# Nanobody mutations against a Thermofilum OB domain-containing protein

Target, an OB domain-containing protein from Thermofilum: MEIVLDAYLKVRVSEITLESIVSEGPNYYLVVSWKGLKLKTRKVCTVGFVESVSEGSRFTDVILGHEGALVLVRVWPDRSVHDSVAGISAGDAVKVLGTLRVFREQVYISPLVLRKVRPEYISEFVRRIEGDREAIFASLVERMPAGENTLKAGKSI

Starting nanobody, numbered sequentially along the chain: QVQLVETGGGLVQAGGSLRLSCAASGRTLSSYTIAWFRQAPGTEREFVALINNEDNAVYADSVKGRFVISRDNDKNMAYLQMNSLKSEDTAIYYCGAREKLLGTFTKKADGYDYWGQGTQVTVSS

Predicted starting complex, target first:
Amino acid sequence: MEIVLDAYLKVRVSEITLESIVSEGPNYYLVVSWKGLKLKTRKVCTVGFVESVSEGSRFTDVILGHEGALVLVRVWPDRSVHDSVAGISAGDAVKVLGTLRVFREQVYISPLVLRKVRPEYISEFVRRIEGDREAIFASLVERMPAGENTLKAGKSI
Amino acid sequence: QVQLVETGGGLVQAGGSLRLSCAASGRTLSSYTIAWFRQAPGTEREFVALINNEDNAVYADSVKGRFVISRDNDKNMAYLQMNSLKSEDTAIYYCGAREKLLGTFTKKADGYDYWGQGTQVTVSS
């Protein structure tokens, strides 16, 4: 059963992989397998430690790491989130909310929000991943008439 | 299928420099993440540096500021410039490549699909 979310899904960095991404028109969706379900979203929320910040002429690349997995976050200079990059350095714990993109077979996050968090927030975030997914599922069960196979979850989840 | 061959190892005095090369054949490296790992006797392979297909680089804390990873996609090569070498840098250095279709990159050795045979670096005190 596939559940399409119109909300930011908390994910581990390690769950953001090219084989987990599907394209539909101009959009890229992450599909996360969870307890026999497929959670599908274009909006992701993740956390990690900054491994590097590379300022280029056209954009700034931030590499986030968590548990040995790495993801690229690409910040364009004409976005309001660009100002947040100036306060971010290697070693910082950060939270990112954004959408997924693929360029030359490289997955990256196009961020809406990129901000420093306390390092303790990383483990707190990870502990909430399972609970958030349980809450999404419980909300679907309460709303489903018998026999429905697919629902869209609202932002309230 | 990618084959990788490391060269450039050798004996060097502490404080010296070496440049390692990783030559690829079979397929082009342009879409791969390339990494250097090292292994001292009796230890597991240790992450040293990686460079993804967008030229973002990540380094182990123990080598930051001393080592520089780079790639030359036209020559199908990757390089590790090692400066200010220390005795604890003594190891066999391996070049690894991560298959392009996975879309992410990693500091974990088990995330790399192809490996070279390694080249010995020995730093004398």

All structures and effects on binding were computed, not measured, and reflect a prediction model's assessment of the interface.

## CDR2 and the flanks of CDR3

Introduced into the starting binder, A57->I, V58->Y and F105->Q were a large predicted setback. In CDR2, the A57 backbone had hydrogen-bonded to target S52, and V58 had rested against target E51 and I63. F105, in CDR3, had covered target I63, L70, V71 and L72. Polar glutamine may suit that hydrophobic patch poorly, but the mutant could not be placed reliably on the target.

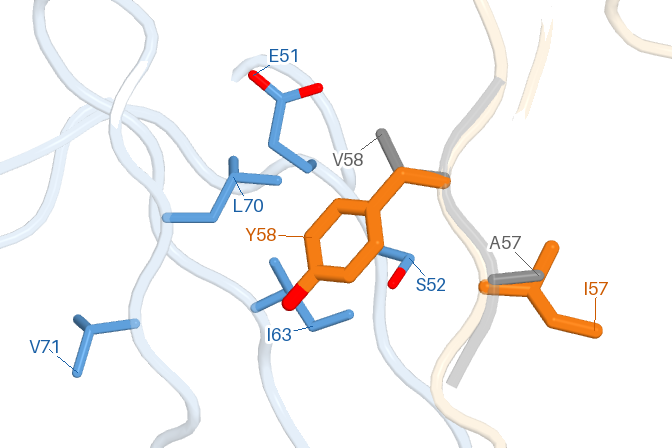
V58->Y and A57->I near target E51, S52 and I63, with the mutant laid onto the earlier pose (old side chains gray, new ones orange, target residues blue). In every panel, a dashed line is a polar contact in that particular model; the text follows the consensus of the predictions, so the two can differ.

For K100->R with L102->M, both in CDR3, the model expected binding to fall. R100 formed a salt bridge with target E105, which the lysine had only grazed, and M102 kept the backbone hydrogen bond to target L18. These contacts did not explain the decline.

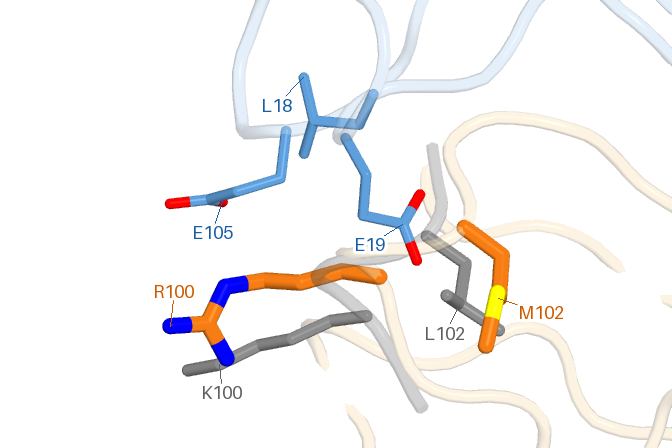
L102->M and K100->R beside target L18, E19 and E105.

L50->I with T106->Q likely made the binder much looser than the best design so far, still the starting sequence. L50 in CDR2 had lain at the edge of target L70, and T106 in CDR3 had hydrogen-bonded to the backbone of target G68. The longer glutamine might not fit so close to that loop, although no dependable pose emerged to show this.

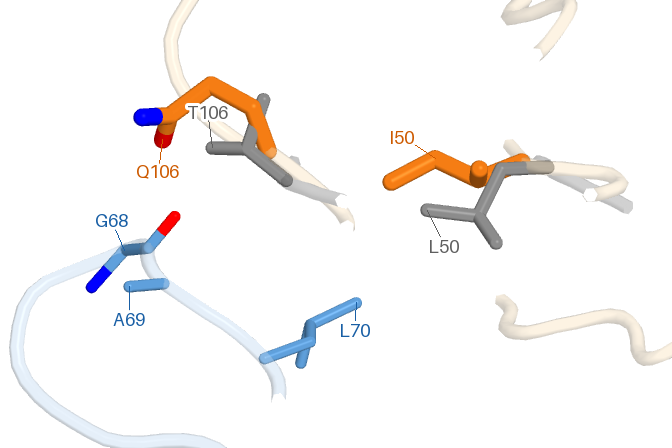
T106->Q and L50->I near target G68, A69 and L70.

Following R98->L, L101->R and T106->S in CDR3, predicted binding was essentially unaltered, and the starting sequence was retained. Neither residue at 98 made steady contact. The side chain at 101 moved from target E105 to target E19, and S106 preserved the hydrogen bond to target G68, consistent with a small hydroxyl sufficing there. Binder E54 lost its salt bridge to target R104.

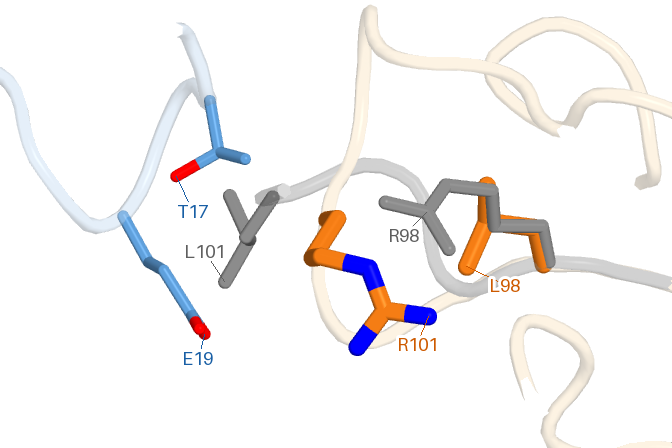
L101->R and R98->L with target T17 and E19, the old binder laid onto the new pose.

## The loops facing target L18, D61 and R104

In the starting binder, S31->T and L102->F were together a major setback for predicted binding. S31 in CDR1 had only brushed target E105, while L102 had paired with target L18 through its backbone. A phenyl ring might crowd that pairing, but the mutant's position was too uncertain to implicate either mutation.

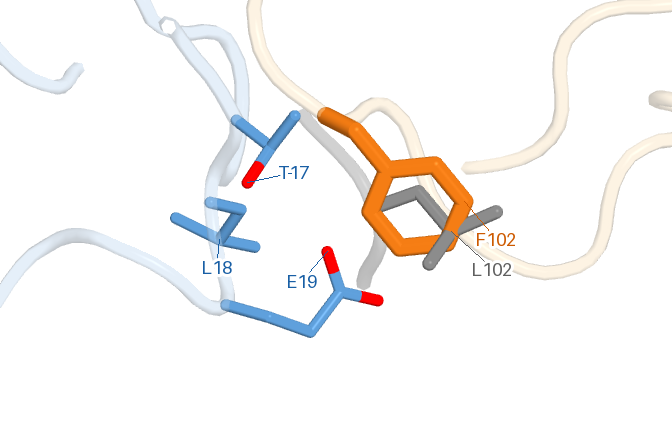
L102->F beside target T17, L18 and E19.

For E54->V, T104->Y and F105->G, binding was expected to fall, and no reliable pose was obtained. E54 in CDR2 had formed salt bridges with target R74 and R104, which valine cannot make. Binder T104 had leaned on target T17, and glycine at 105 left no side chain to cover the hydrophobic patch. Either the lost charge or the lost packing could have contributed.

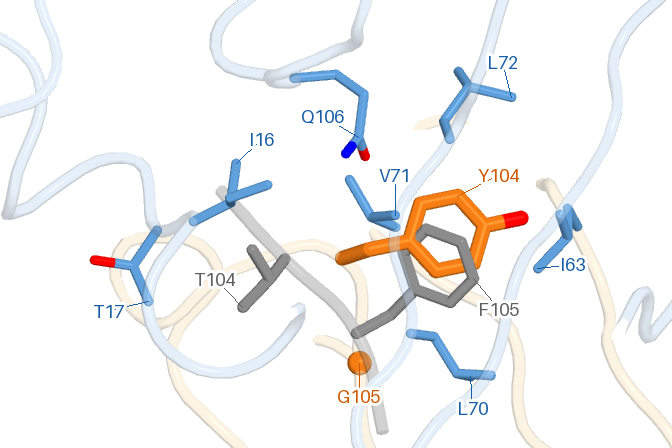
T104->Y and F105->G near target T17, I63, L70 and L72.

The CDR2 mutations L50->F, N52->E and N56->Y likely made a far looser binder. L50 and N52 had been marginal contacts with target L70 and Q106, respectively. N56 had hydrogen-bonded to target D61 and lain against both it and I63. Two added rings and a negative charge might have been hard to accommodate near that acidic strand, though the new contacts could not be determined.

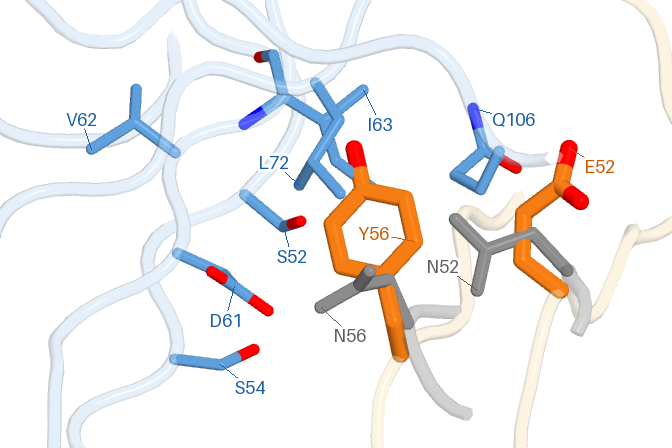
N56->Y and N52->E near target D61, I63 and Q106, with the mutant laid onto the earlier pose.

Following N53->E and L101->I, predicted binding was sharply reduced, with no trustworthy placement. N53 in CDR2 had hydrogen-bonded to the backbone of target R104, and L101 had rested on target E105. Glutamate lacks the amide donor of asparagine and may have been repelled by target E105, but its effect was not isolated.

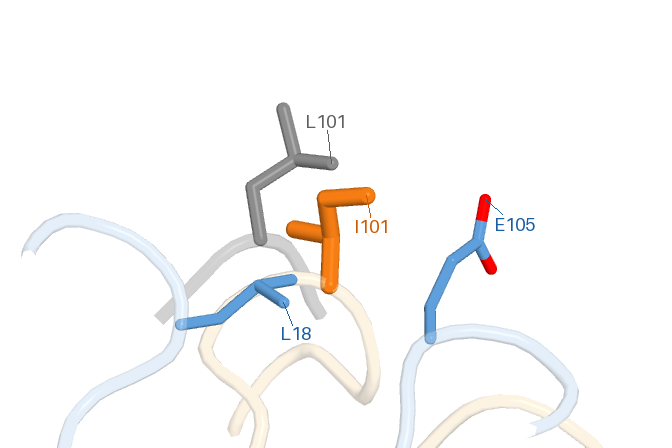
L101->I beside target L18 and E105.

Introduced together, L101->V and G103->I were a predicted setback, leaving the starting sequence in place. Valine shortened the side chain that had met target E105. The G103 backbone had hydrogen-bonded to target Q106, and a branched side chain may obstruct so close an approach. Without a dependable pose, this remained an inference.

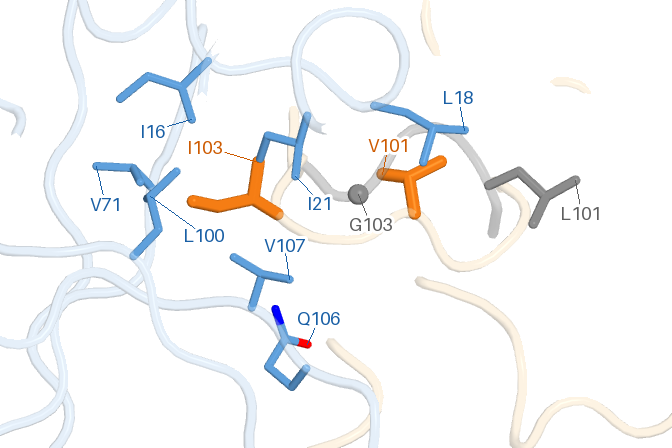
G103->I and L101->V near target L18, Q106 and V107.

## CDR3 along target L70 and Q106

For L101->R with F105->M, the model expected binding to rise greatly, and this mutant became the best design so far. M105 packed against target I63 and L70, a smaller footprint than that of phenylalanine. R101 gave up the packing on target E105 and only skimmed it and L18. The binder's K100 backbone gained a hydrogen bond to target Q106, while L102 lost its bond to target L18. Because L101->R had appeared in a neutral mutant, the flexible methionine was a plausible source of the gain, but it was never tested alone.

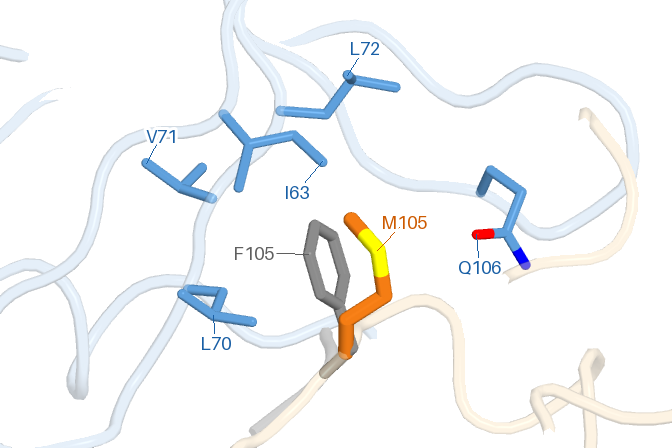
F105->M among target I63, L70, V71 and L72.

K100->F with L102->H likely made the binder tighter than the best design so far, and both were carried forward. F100 kept the backbone hydrogen bond to target Q106 and added packing against that residue. H102, like the leucine before it, made only slight contact with target L18. The extra surface buried by the phenyl ring may have helped.

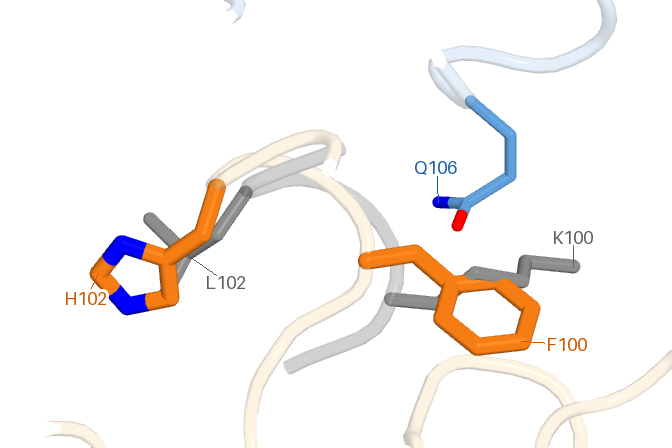
K100->F and L102->H with target Q106.

Following L50->M and F100->Y, predicted binding was reduced, and neither was kept. M50 stayed at the margin of target L70, Y100 reproduced both contacts with target Q106, and binder T104 gained packing on target T17. Nothing in these contacts accounted for the loss.

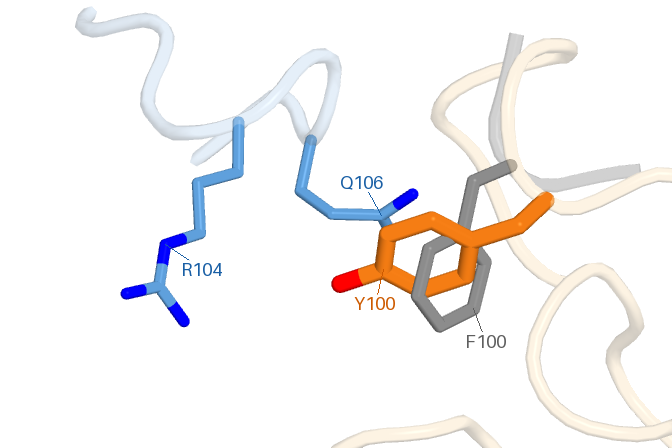
F100->Y beside target R104 and Q106.

Introduced into the best design so far, M105->G and T106->S were a severe predicted setback. G105 made a backbone hydrogen bond with target L70 but lost the packing on I63 and L70, while S106 still bonded to target G68. Binder L50 and R101 gained contacts, yet the backbone bonds from F100 to target Q106 and from G103 to target V107 disappeared. As serine had been tolerated earlier, removal of the methionine was the likelier cause.

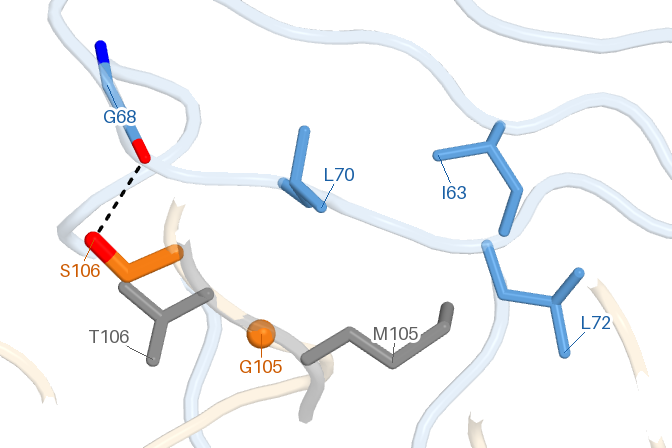
M105->G and T106->S near target I63, G68 and L70.

For H102->M with M105->G, binding was expected to fall steeply. M102 packed on target E19, and G105 again held target L70 through its backbone alone. Despite some new contacts elsewhere, the same bonds from F100 and G103 were lost, as was the packing of binder K107 on target L70. The recurrence suggested that a hydrophobic side chain at 105 helps seat the whole loop.

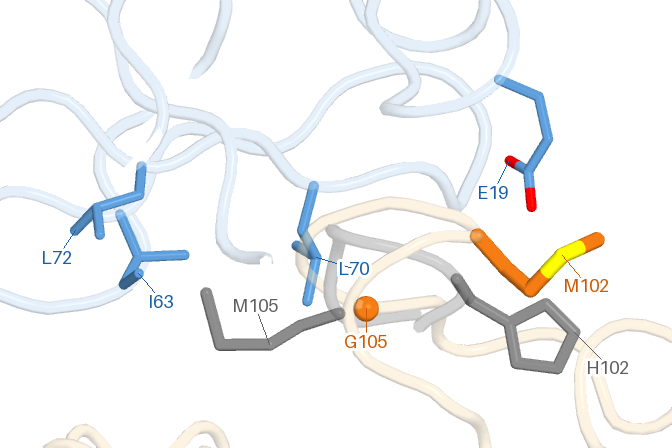
M105->G and H102->M with target E19, I63 and L70.

Y59->N with G103->N likely made the binder much looser and was not retained. Position 59 in CDR2 lost its faint contact with target E51. N103 packed on target L18 and Q106 and hydrogen-bonded to the latter, and binder R101 gained a salt bridge to target E19. However, the backbone bonds from 103 to target V107 and from F100 to target Q106 were lost. Like the isoleucine mutant, this hinted that a side chain at 103 displaces the loop.

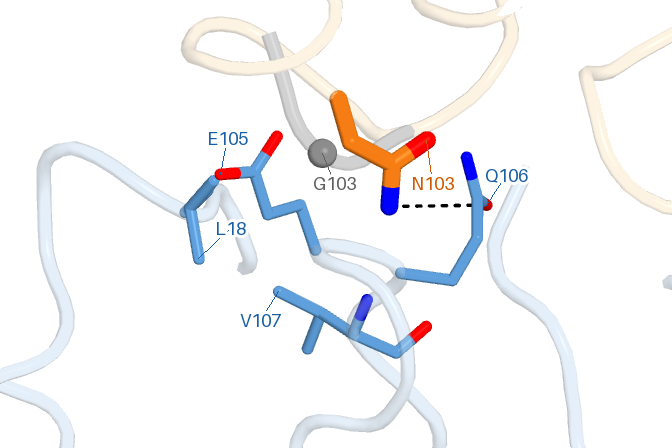
G103->N among target L18, E105, Q106 and V107.

## CDR3 and the target's glutamates

Following F100->R, T106->S and K108->N, predicted binding was enhanced, and the mutant became the best design so far. R100 exchanged the contacts with target Q106 for a salt bridge to target E105 and a hydrogen bond to the target R104 backbone. S106 lost the hydrogen bond to target G68, while N108 preserved the lysine's contacts with target E67 and G68. Binder N56 came off target I63, but R101 and H102 both engaged target E19, and H102 paired with the target L18 backbone. Charge complementarity may have helped, though R100 had also reached E105 in an earlier, poorer mutant, so its value probably depended on its neighbours.

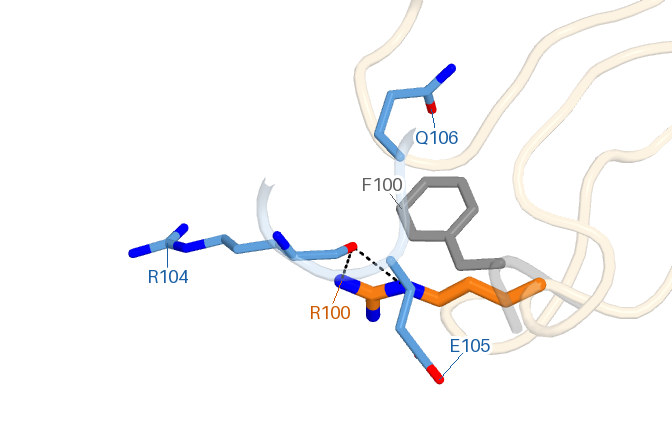
F100->R beside target R104, E105 and Q106.

Introduced into that design, R100->Q, R101->H and K107->N were a large predicted setback, and no reliable pose remained. The original residues had formed salt bridges with target E105, E19 and E51, respectively, and K107 had also packed on target G68 and L70. Replacing three positive side chains with shorter, largely neutral ones probably removed much of the attraction to these glutamates.

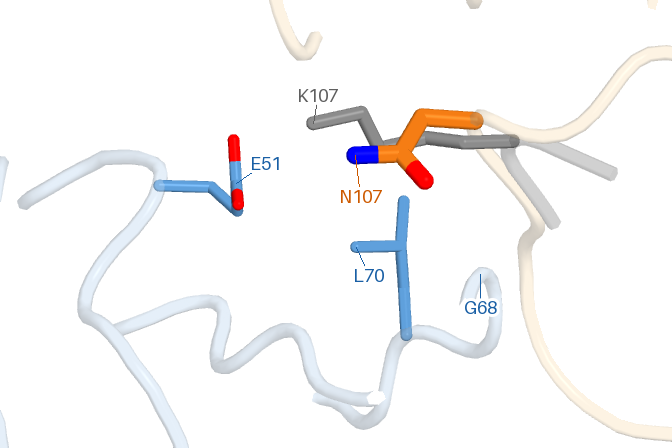
K107->N near target E51, G68 and L70.

## The interface as a whole

The best design overall carried K100->R, L101->R, L102->H, F105->M, T106->S and K108->N, all in CDR3. It had a confidently modelled interface and was predicted to bind far better than the start.

Final nanobody: QVQLVETGGGLVQAGGSLRLSCAASGRTLSSYTIAWFRQAPGTEREFVALINNEDNAVYADSVKGRFVISRDNDKNMAYLQMNSLKSEDTAIYYCGARERRHGTMSKNADGYDYWGQGTQVTVSS

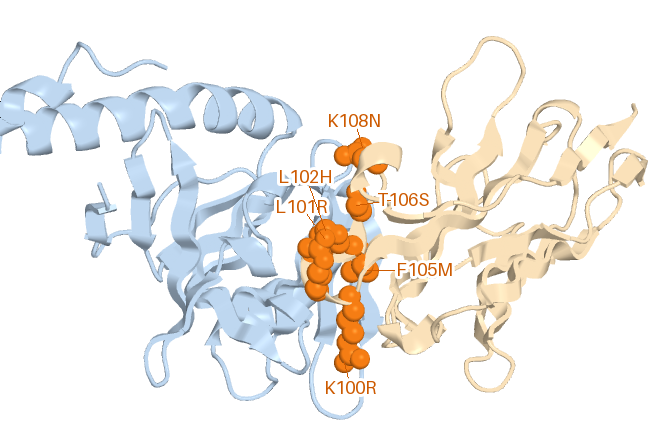
The final complex, with the target pale blue, the binder pale orange and the side chains that differ from the start as orange spheres.

The predictions favored a hydrophobic side chain at binder position 105, here methionine, on target I63 and L70, with binder V58 covering the same patch. Around it they favored long positive side chains at 100, 101 and 107, facing target E105, E19 and E51, and an acidic residue at 54 facing target R74. Binder H102 and N108 added polar contacts to target E19 and the E67 backbone, and a small serine or threonine was accepted at 106. Backbone hydrogen bonds from binder 102, 103, 105 and 107 to target L18, V107, L70 and G68 held CDR3 in place.

The predictions disfavored glycine or glutamine at 105, replacement of G103, loss of the three positive charges together, and added rings at CDR2 positions 50, 56 and 58. Because every mutant combined mutations, these preferences remained inferences about individual positions.